# Nanobody variants against an integron protein

The target is an integron protein from Alphaproteobacteria, or possibly one domain of it.

Target sequence: MTAKTQTFLLGMALLAAATTSSGSQEGFKRPSKPVMIEGGTGLDPCSNAYVKGLDPNGDGWLAVKAAPDIKSKRIDKIHNGQEVFVCAERGDWLGVVYIKGDFEPCGVTTDWRETAPYTGPCSSGWAHRKFIEIYAG

Starting nanobody, numbered sequentially: QVQLVESGGGLVQAGGSLRLSCAASGSISRFNSVGWYRQAPGKQRELVAAILRNGHIIYADSVKGRFTLSRDNAKNTVYLQMNSLKPEDTAVYYCNVNSSGYYWGQGTQVTVSS

A model of the two together, with the target as the first chain:
């Protein structure tokens, strides 16, 4: 039996790679005007809705804006059939909370003790009411 | 990356029924919506029916009461049961999912003869 020389490796030293995750570069895009979730009512704070009325033959998408203002930055794009929770309203702009990706829940389907900004795990922002159909809530 | 495979189209007499199937690669419960569009010759593609992630179902007015959309999450498949078919239902039917964009199947022809 030859060649059992076995060198290893402390490749385990690579586990120290968990070190310096300093930069916060993954921009978690939050609205600059937070979506306020109404509390203290004993009711679900948001309505169920979905995106509709965009042209499916093109690259039809609805802007999610950082504030309820046409001039504010777009922070996301959403498409027909995207479910959103409508939690606020400022003129023609709806404050929405929605799932992007795989994770749930958003935490807006039960009552809140007090009115507070949405800071949960779901996406949030402002979308124009023209392309939002409320169907419950 | 999503692959969609449609089946079940064909020729049927007015008043008849067809059932379309769309098998998806990956879990259909993760899509924002899954459903069917159709396109008749010379017309724009239009929504027929879609089921949202939470189970809410949307139907075009022209098909309400005649078509039923359902899904089987274990098989990653959606079904469109089409009853009381009319000649104006003649079209290519496309399976559609919405996730980070729109994804389409190859289409299946449905022809309703009078």
């Amino acid at each position: 039996m030859t060649a059992k020389t076995q060198t290893f490796l402390l490749g385990m030293a690579l586990l120290a790679a968990a070190t310096t995750s300093s930069g916060s570069q993954e921009g978690f895009k939050r609205p600059s005007k937070p979506v306020m979730i109404e509390g203290g009512t004993g009711l679900d704070p948001c309505s169920n809705a979905y995106v509709k009325g965009l042209d499916p033959n093109g690259d039809g998408w609805l802007a999610v804006k950082a504030a309820p203002d046409i001039k504010s930055k777009r922070i996301d794009k959403i498409h027909n059939g995207q479910e959103v929770f409508v939690c606020a309203e400022r003129g023609d702009w709806l404050g929405v909370v929605y799932i992007k990706g795989d994770f749930e829940p958003c935490g807006v389907t039960t009552d809140w003790r007090e009115t507070a900004p949405y800071t949960g795990p779901c996406s949030s922002g402002w979308a124009h009411r023209k392309f939002i159909e409320i169907y419950a809530g | 990356q999503v692959q969609l495979v449609e089946s079940g189209g064909g020729l049927v007499q007015a008043g008849g029924s067809l059932r379309l199937s769309c098998a998806a690669s990956g879990s259909i419960s993760r899509f924002n919506s899954v459903g069917w569009y159709r396109q008749a010759p010379g017309k724009q593609r239009e929504l027929v029916a879609a089921i949202l992630r939470n189970g809410h179902i949307i139907y075009a007015d022209s098909v309400k009461g005649r078509f039923t959309l359902s899904r089987d999450n274990a098989k990653n498949t959606v079904y469109l049961q089409m009853n009381s078919l009319k000649p104006e239902d003649t079209a290519v039917y496309y399976c559609n999912v919405n996730s980070s964009g729109y994804y389409w199947g190859q289409g299946t022809q449905v022809t309703v003869s009078s």

All structures and outcomes here are computational predictions, not experimental measurements.

## L52H and Y102L

Combining L52H in CDR2 with Y102L in CDR3 gave a large predicted loss. Leu52 had packed against target Tyr50, Gly81 and Glu83. Tyr102 had rested on target Pro56, Gly60, His79 and Asn80, hydrogen-bonding to the Gly60 and Asn80 backbones. The variant had no reliable pose, and either change could have been responsible.

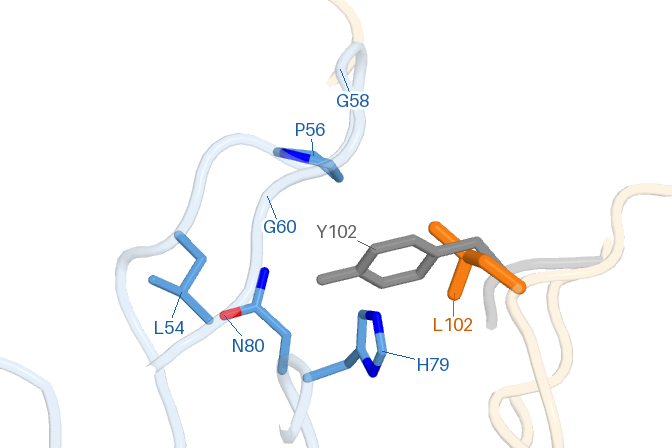
Y102L (old side chain gray, new orange) is overlaid near target Pro56, His79 and Asn80 (blue). The close-ups each come from a single predicted structure, whose polar contacts are dashed; some don't hold up in repeat predictions, and the text doesn't count them.

## N32L and L52H

With N32L in CDR1 and L52H, the modelled interface deteriorated sharply, leaving the pose uncertain. Leucine could not reproduce Asn32's hydrogen bond to target Gln82, while histidine put a polar ring into Leu52's packing site. Their effects could not be separated.

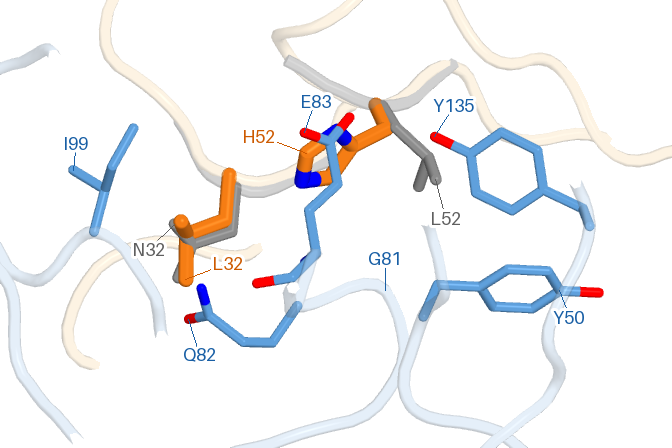
N32L and L52H are overlaid near target Tyr50, Gln82 and Glu83.

## L52G and Y102D

Pairing L52G with Y102D greatly decreased predicted affinity, and no credible complex emerged. Glycine removed a packing side chain, and aspartate replaced a broad ring with a small charged group. Both plausibly cost buried surface.

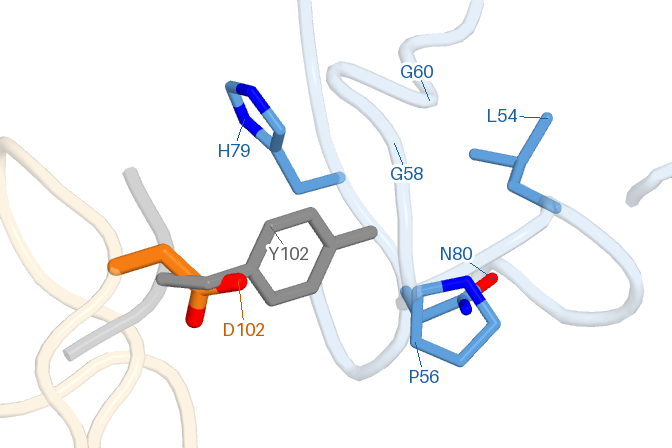
Y102D is overlaid near target Pro56, Gly60 and Asn80.

## N54I and G55D

The CDR2 changes N54I and G55D were predicted to weaken binding severely. Asn54 had hydrogen-bonded to target Tyr135 and, through its backbone, to Glu83; Gly55 had no steady contact. The variant could not be placed reliably. Isoleucine's nonpolar side chain, or the new charge near target Glu83, may have been at fault.

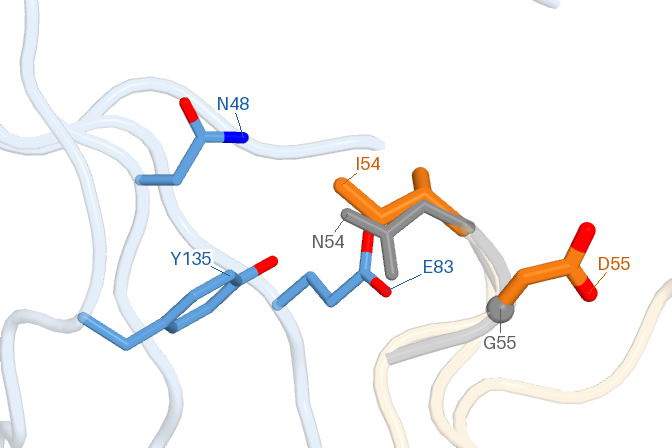
N54I and G55D are overlaid near target Glu83 and Tyr135.

## R30Y

R30Y in CDR1 produced a predicted loss. Arg30 had formed a salt bridge with target Asp102, which neutral tyrosine could not replace. The new pose was uncertain, but the result suggested that this charge pair mattered.

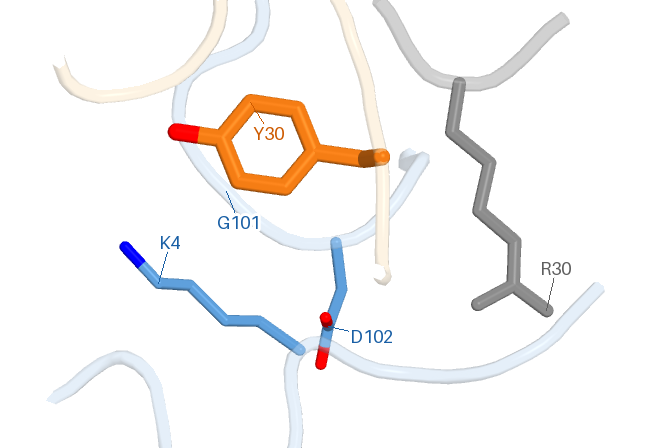
R30Y is shown with target Lys4, Gly101 and Asp102.

## L52F and Y102R

The variant carrying L52F and Y102R was predicted to bind more weakly and lacked a dependable pose. Phenylalanine might have crowded Leu52's site on the target's strands, or charged arginine might have suited Tyr102's packing surface poorly.

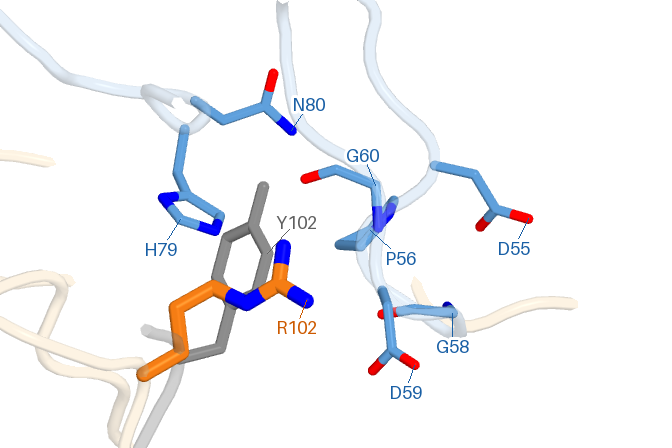
Y102R is overlaid near target Pro56, Asp59 and His79.

## R53K

After R53K in CDR2, predicted affinity decreased and the pose became uncertain. Arg53 had made a salt bridge with target Glu104 and a hydrogen bond to the target's Gly101 backbone. Lysine kept the charge, so arginine's reach and multiple hydrogen-bond donors probably mattered.

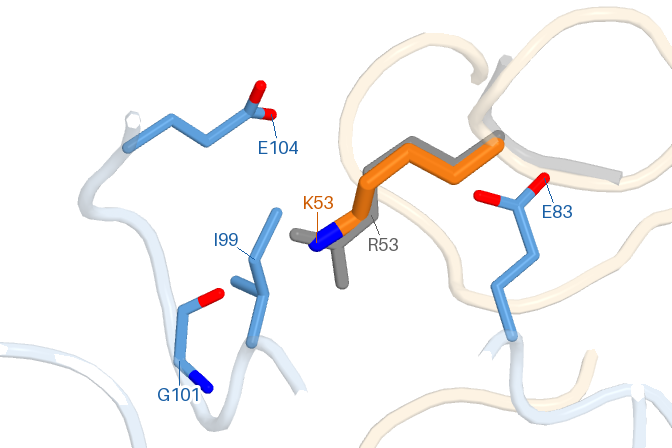
R53K is overlaid near target Ile99, Gly101 and Glu104.

## N32D and I58V

Together, N32D in CDR1 and I58V in CDR2 gave a predicted gain, and this variant became the working design. Asp32 still packed against target Gln82 but lost the hydrogen bond, while the smaller Val58 stayed against target Tyr50. These contacts did not explain the gain, and neither change was tested alone.

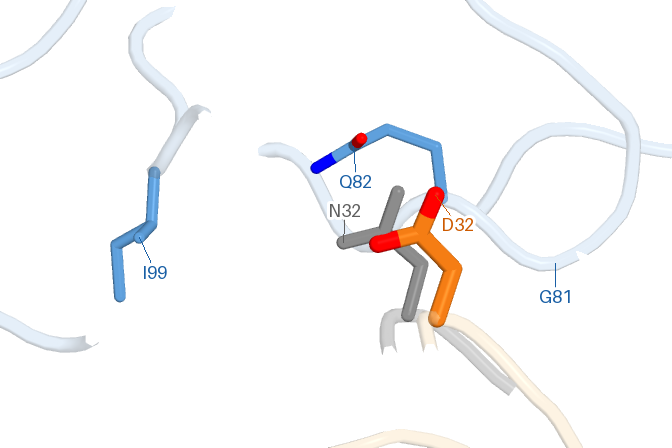
N32D is shown with target Gly81, Gln82 and Ile99.

## G101S and Y102I

With G101S and Y102I in CDR3, predicted affinity fell steeply and no trustworthy pose remained. The binder's Gly101 had only grazed target His79, whereas Tyr102 had packed broadly. Serine may have restricted the loop, or branched isoleucine may have fitted poorly.

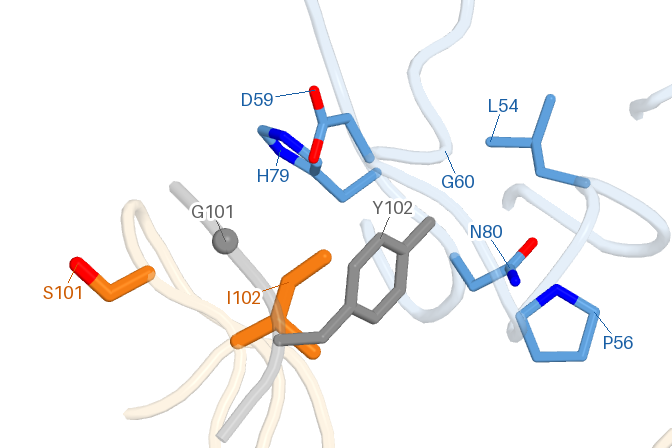
G101S and Y102I are shown with target Pro56, His79 and Asn80.

## N54S

N54S in CDR2 improved the modelled interface greatly and joined the working design. Ser54 kept the hydrogen bonds to target Glu83 and Tyr135, including the one from its own backbone, but no longer packed against Glu83. A smaller polar side chain may have satisfied these partners with less crowding.

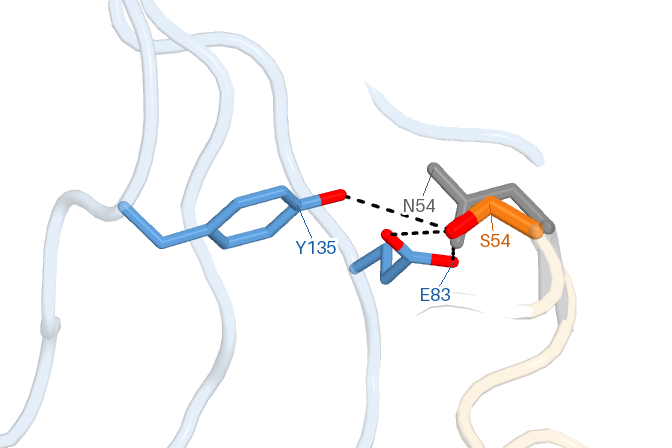
N54S is shown with target Glu83 and Tyr135.

## S100G and Y102R

The CDR3 pair S100G and Y102R brought a large predicted loss, and the nanobody adopted a different pose. Ser100's backbone hydrogen bond to target His79 disappeared, and the glycine merely brushed target Phe28. Arg102 left tyrosine's site to pack against Phe28 and form a salt bridge with target Glu104. These new contacts apparently did not make up for the old ones.

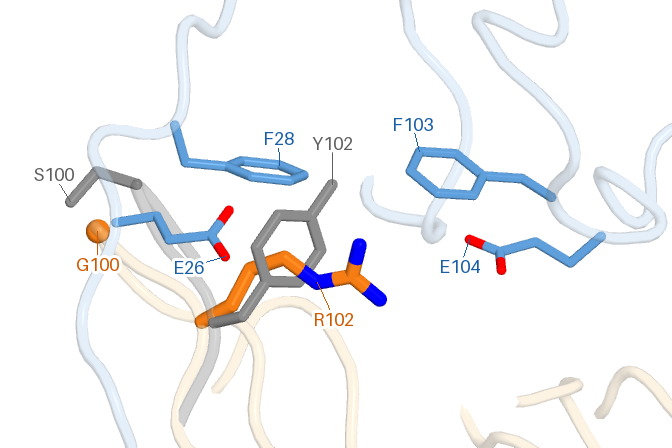
S100G and Y102R are shown near target Phe28 and Glu104, with the earlier binder overlaid on the variant's pose.

## Y102F

Y102F was predicted to bind far more weakly. Phe102 still packed against target His79 and Asn80, but lost the packing on Pro56, Asp59 and Gly60 and the hydrogen bonds to the Gly60 and Asn80 backbones. Without its hydroxyl, the rigid ring may have sat poorly here.

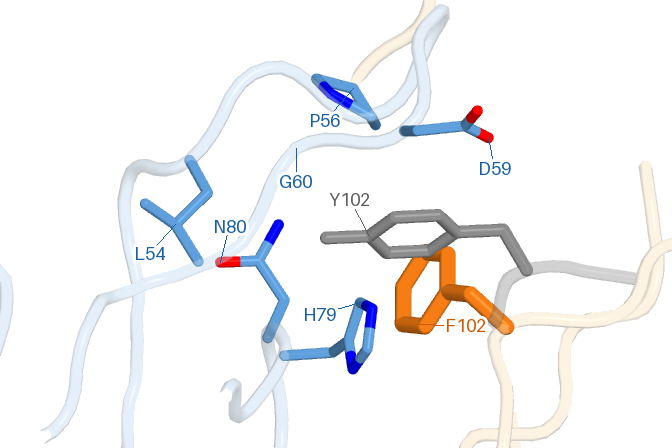
Y102F is shown with target Pro56, Gly60, His79 and Asn80.

## Y102M

Y102M increased predicted affinity and was carried forward. Met102 kept only the packing on target His79 and Asn80, just as phenylalanine had, so its own contacts did not explain the difference, and the hydroxyl was evidently dispensable.

Elsewhere, the binder's Asn98 gained a hydrogen bond to the target's His79 backbone. Framework Arg45 traded a hydrogen bond to target Asn57 for packing on Pro56, and Asp32 left target Gln82. Flexible methionine may have allowed this resettling where a rigid ring did not.

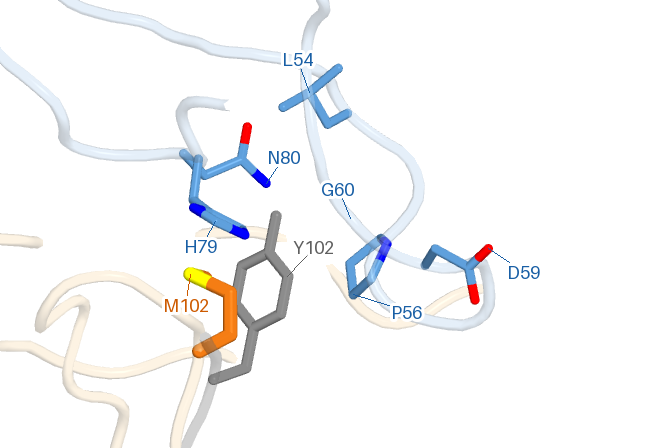
Y102M is shown with target Pro56, Gly60, His79 and Asn80.

## S33T and L52P

On combining S33T in CDR1 with L52P, the modelled interface deteriorated badly, with no convincing pose. Ser33 and Leu52 had both packed against target Gly81. Threonine's extra methyl could have crowded that spot, or proline could have distorted CDR2.

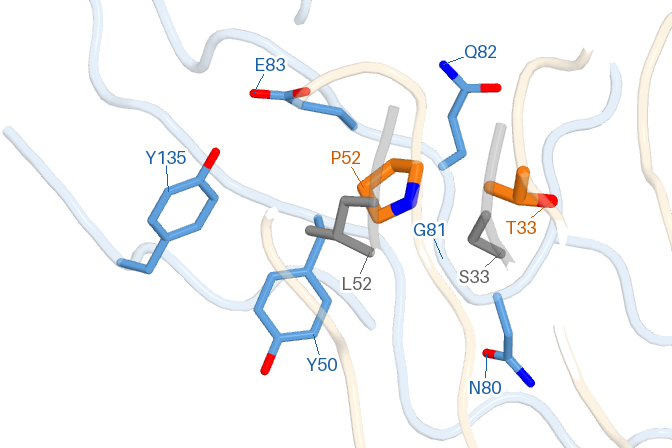
S33T and L52P are shown with target Tyr50, Gly81 and Glu83.

## G101P

G101P in CDR3 caused a large predicted loss. Pro101 had no steady contact, and glycine had made little, but their neighbors were affected: Met102 lost target His79 and Asn80, and Asn98 lost its bond to the His79 backbone. The Asp32 and Arg45 contacts with target Gln82 and Asn57 returned without compensating. Proline's constrained backbone probably reshaped the loop.

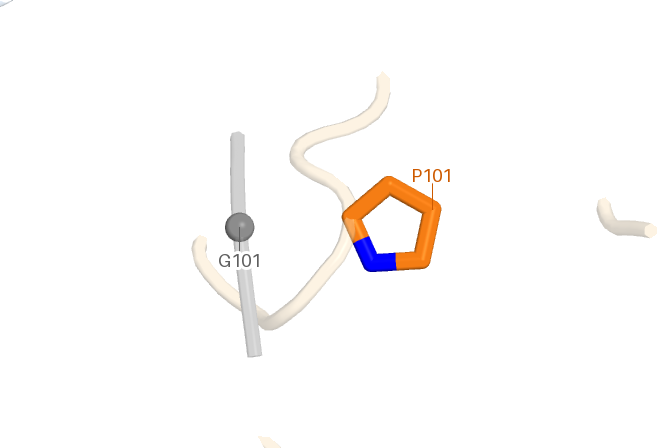
G101P is shown with the earlier binder overlaid on the variant's pose and no target residue near enough to draw.

## L52R

L52R sharply decreased predicted affinity and left the pose unresolved. Although target Glu83 offered an opposite charge, the site it formed with Tyr50 and Gly81 seemed to prefer leucine's size and nonpolar shape. This was the only change at position 52 tested alone.

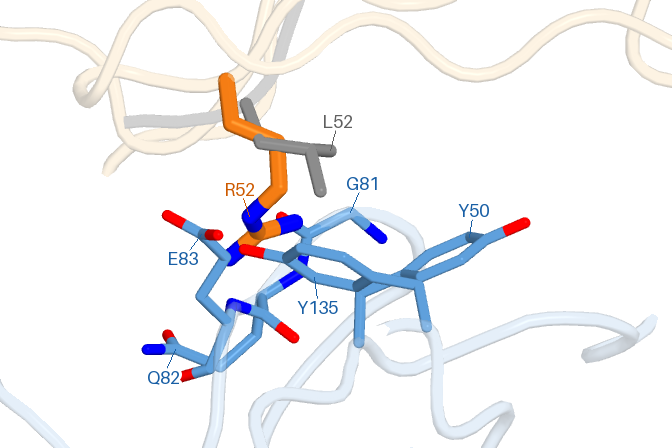
L52R is overlaid near target Tyr50, Gly81 and Glu83.

## N98E

With N98E in CDR3, the nanobody was predicted to bind much more weakly and had no reliable pose. Asn98 had hydrogen-bonded to the backbones of target His79 and Asn80. Glutamate, longer, charged and lacking a side-chain donor, probably could not do the same.

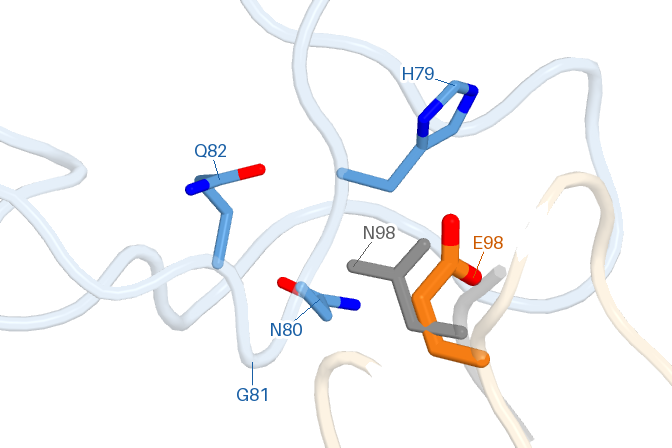
N98E is shown with target His79, Asn80 and Gly81.

## What the predictions favor

The best design carried N32D, N54S, I58V and Y102M. It had a confidently modelled interface and was predicted to bind far more tightly than the starting nanobody.

Final sequence: QVQLVESGGGLVQAGGSLRLSCAASGSISRFDSVGWYRQAPGKQRELVAAILRSGHIVYADSVKGRFTLSRDNAKNTVYLQMNSLKPEDTAVYYCNVNSSGMYWGQGTQVTVSS

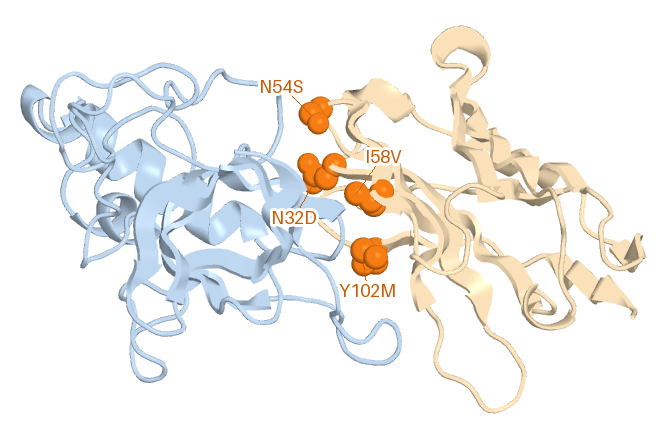
The final complex shows the target in pale blue, the binder in pale orange and the changed side chains as orange spheres.

On the target's strands, the predictions favored compact side chains: Leu52 against Tyr50, Gly81 and Glu83, and a small polar Ser54 hydrogen-bonding to Glu83. The binder's Ser33, His56 and Val58 packed against target Gly81, Tyr135 and Tyr50, respectively.

Beside target His79 and Asn80, they favored a neutral hydrogen-bonding Asn98, a pliable Gly101 and a flexible, nonpolar Met102, with tyrosine the next best option there. Framework Tyr37, Arg45 and Trp104 covered target Pro56. Arginine was preferred at binder positions 30 and 53, facing target Asp102 and the target's Gly101 backbone.

The predictions argued against tyrosine at binder position 30, lysine at 53, glutamate at 98, proline at 101 and phenylalanine at 102. Every variant replacing Leu52 also gave a predicted loss, although only arginine isolated that position.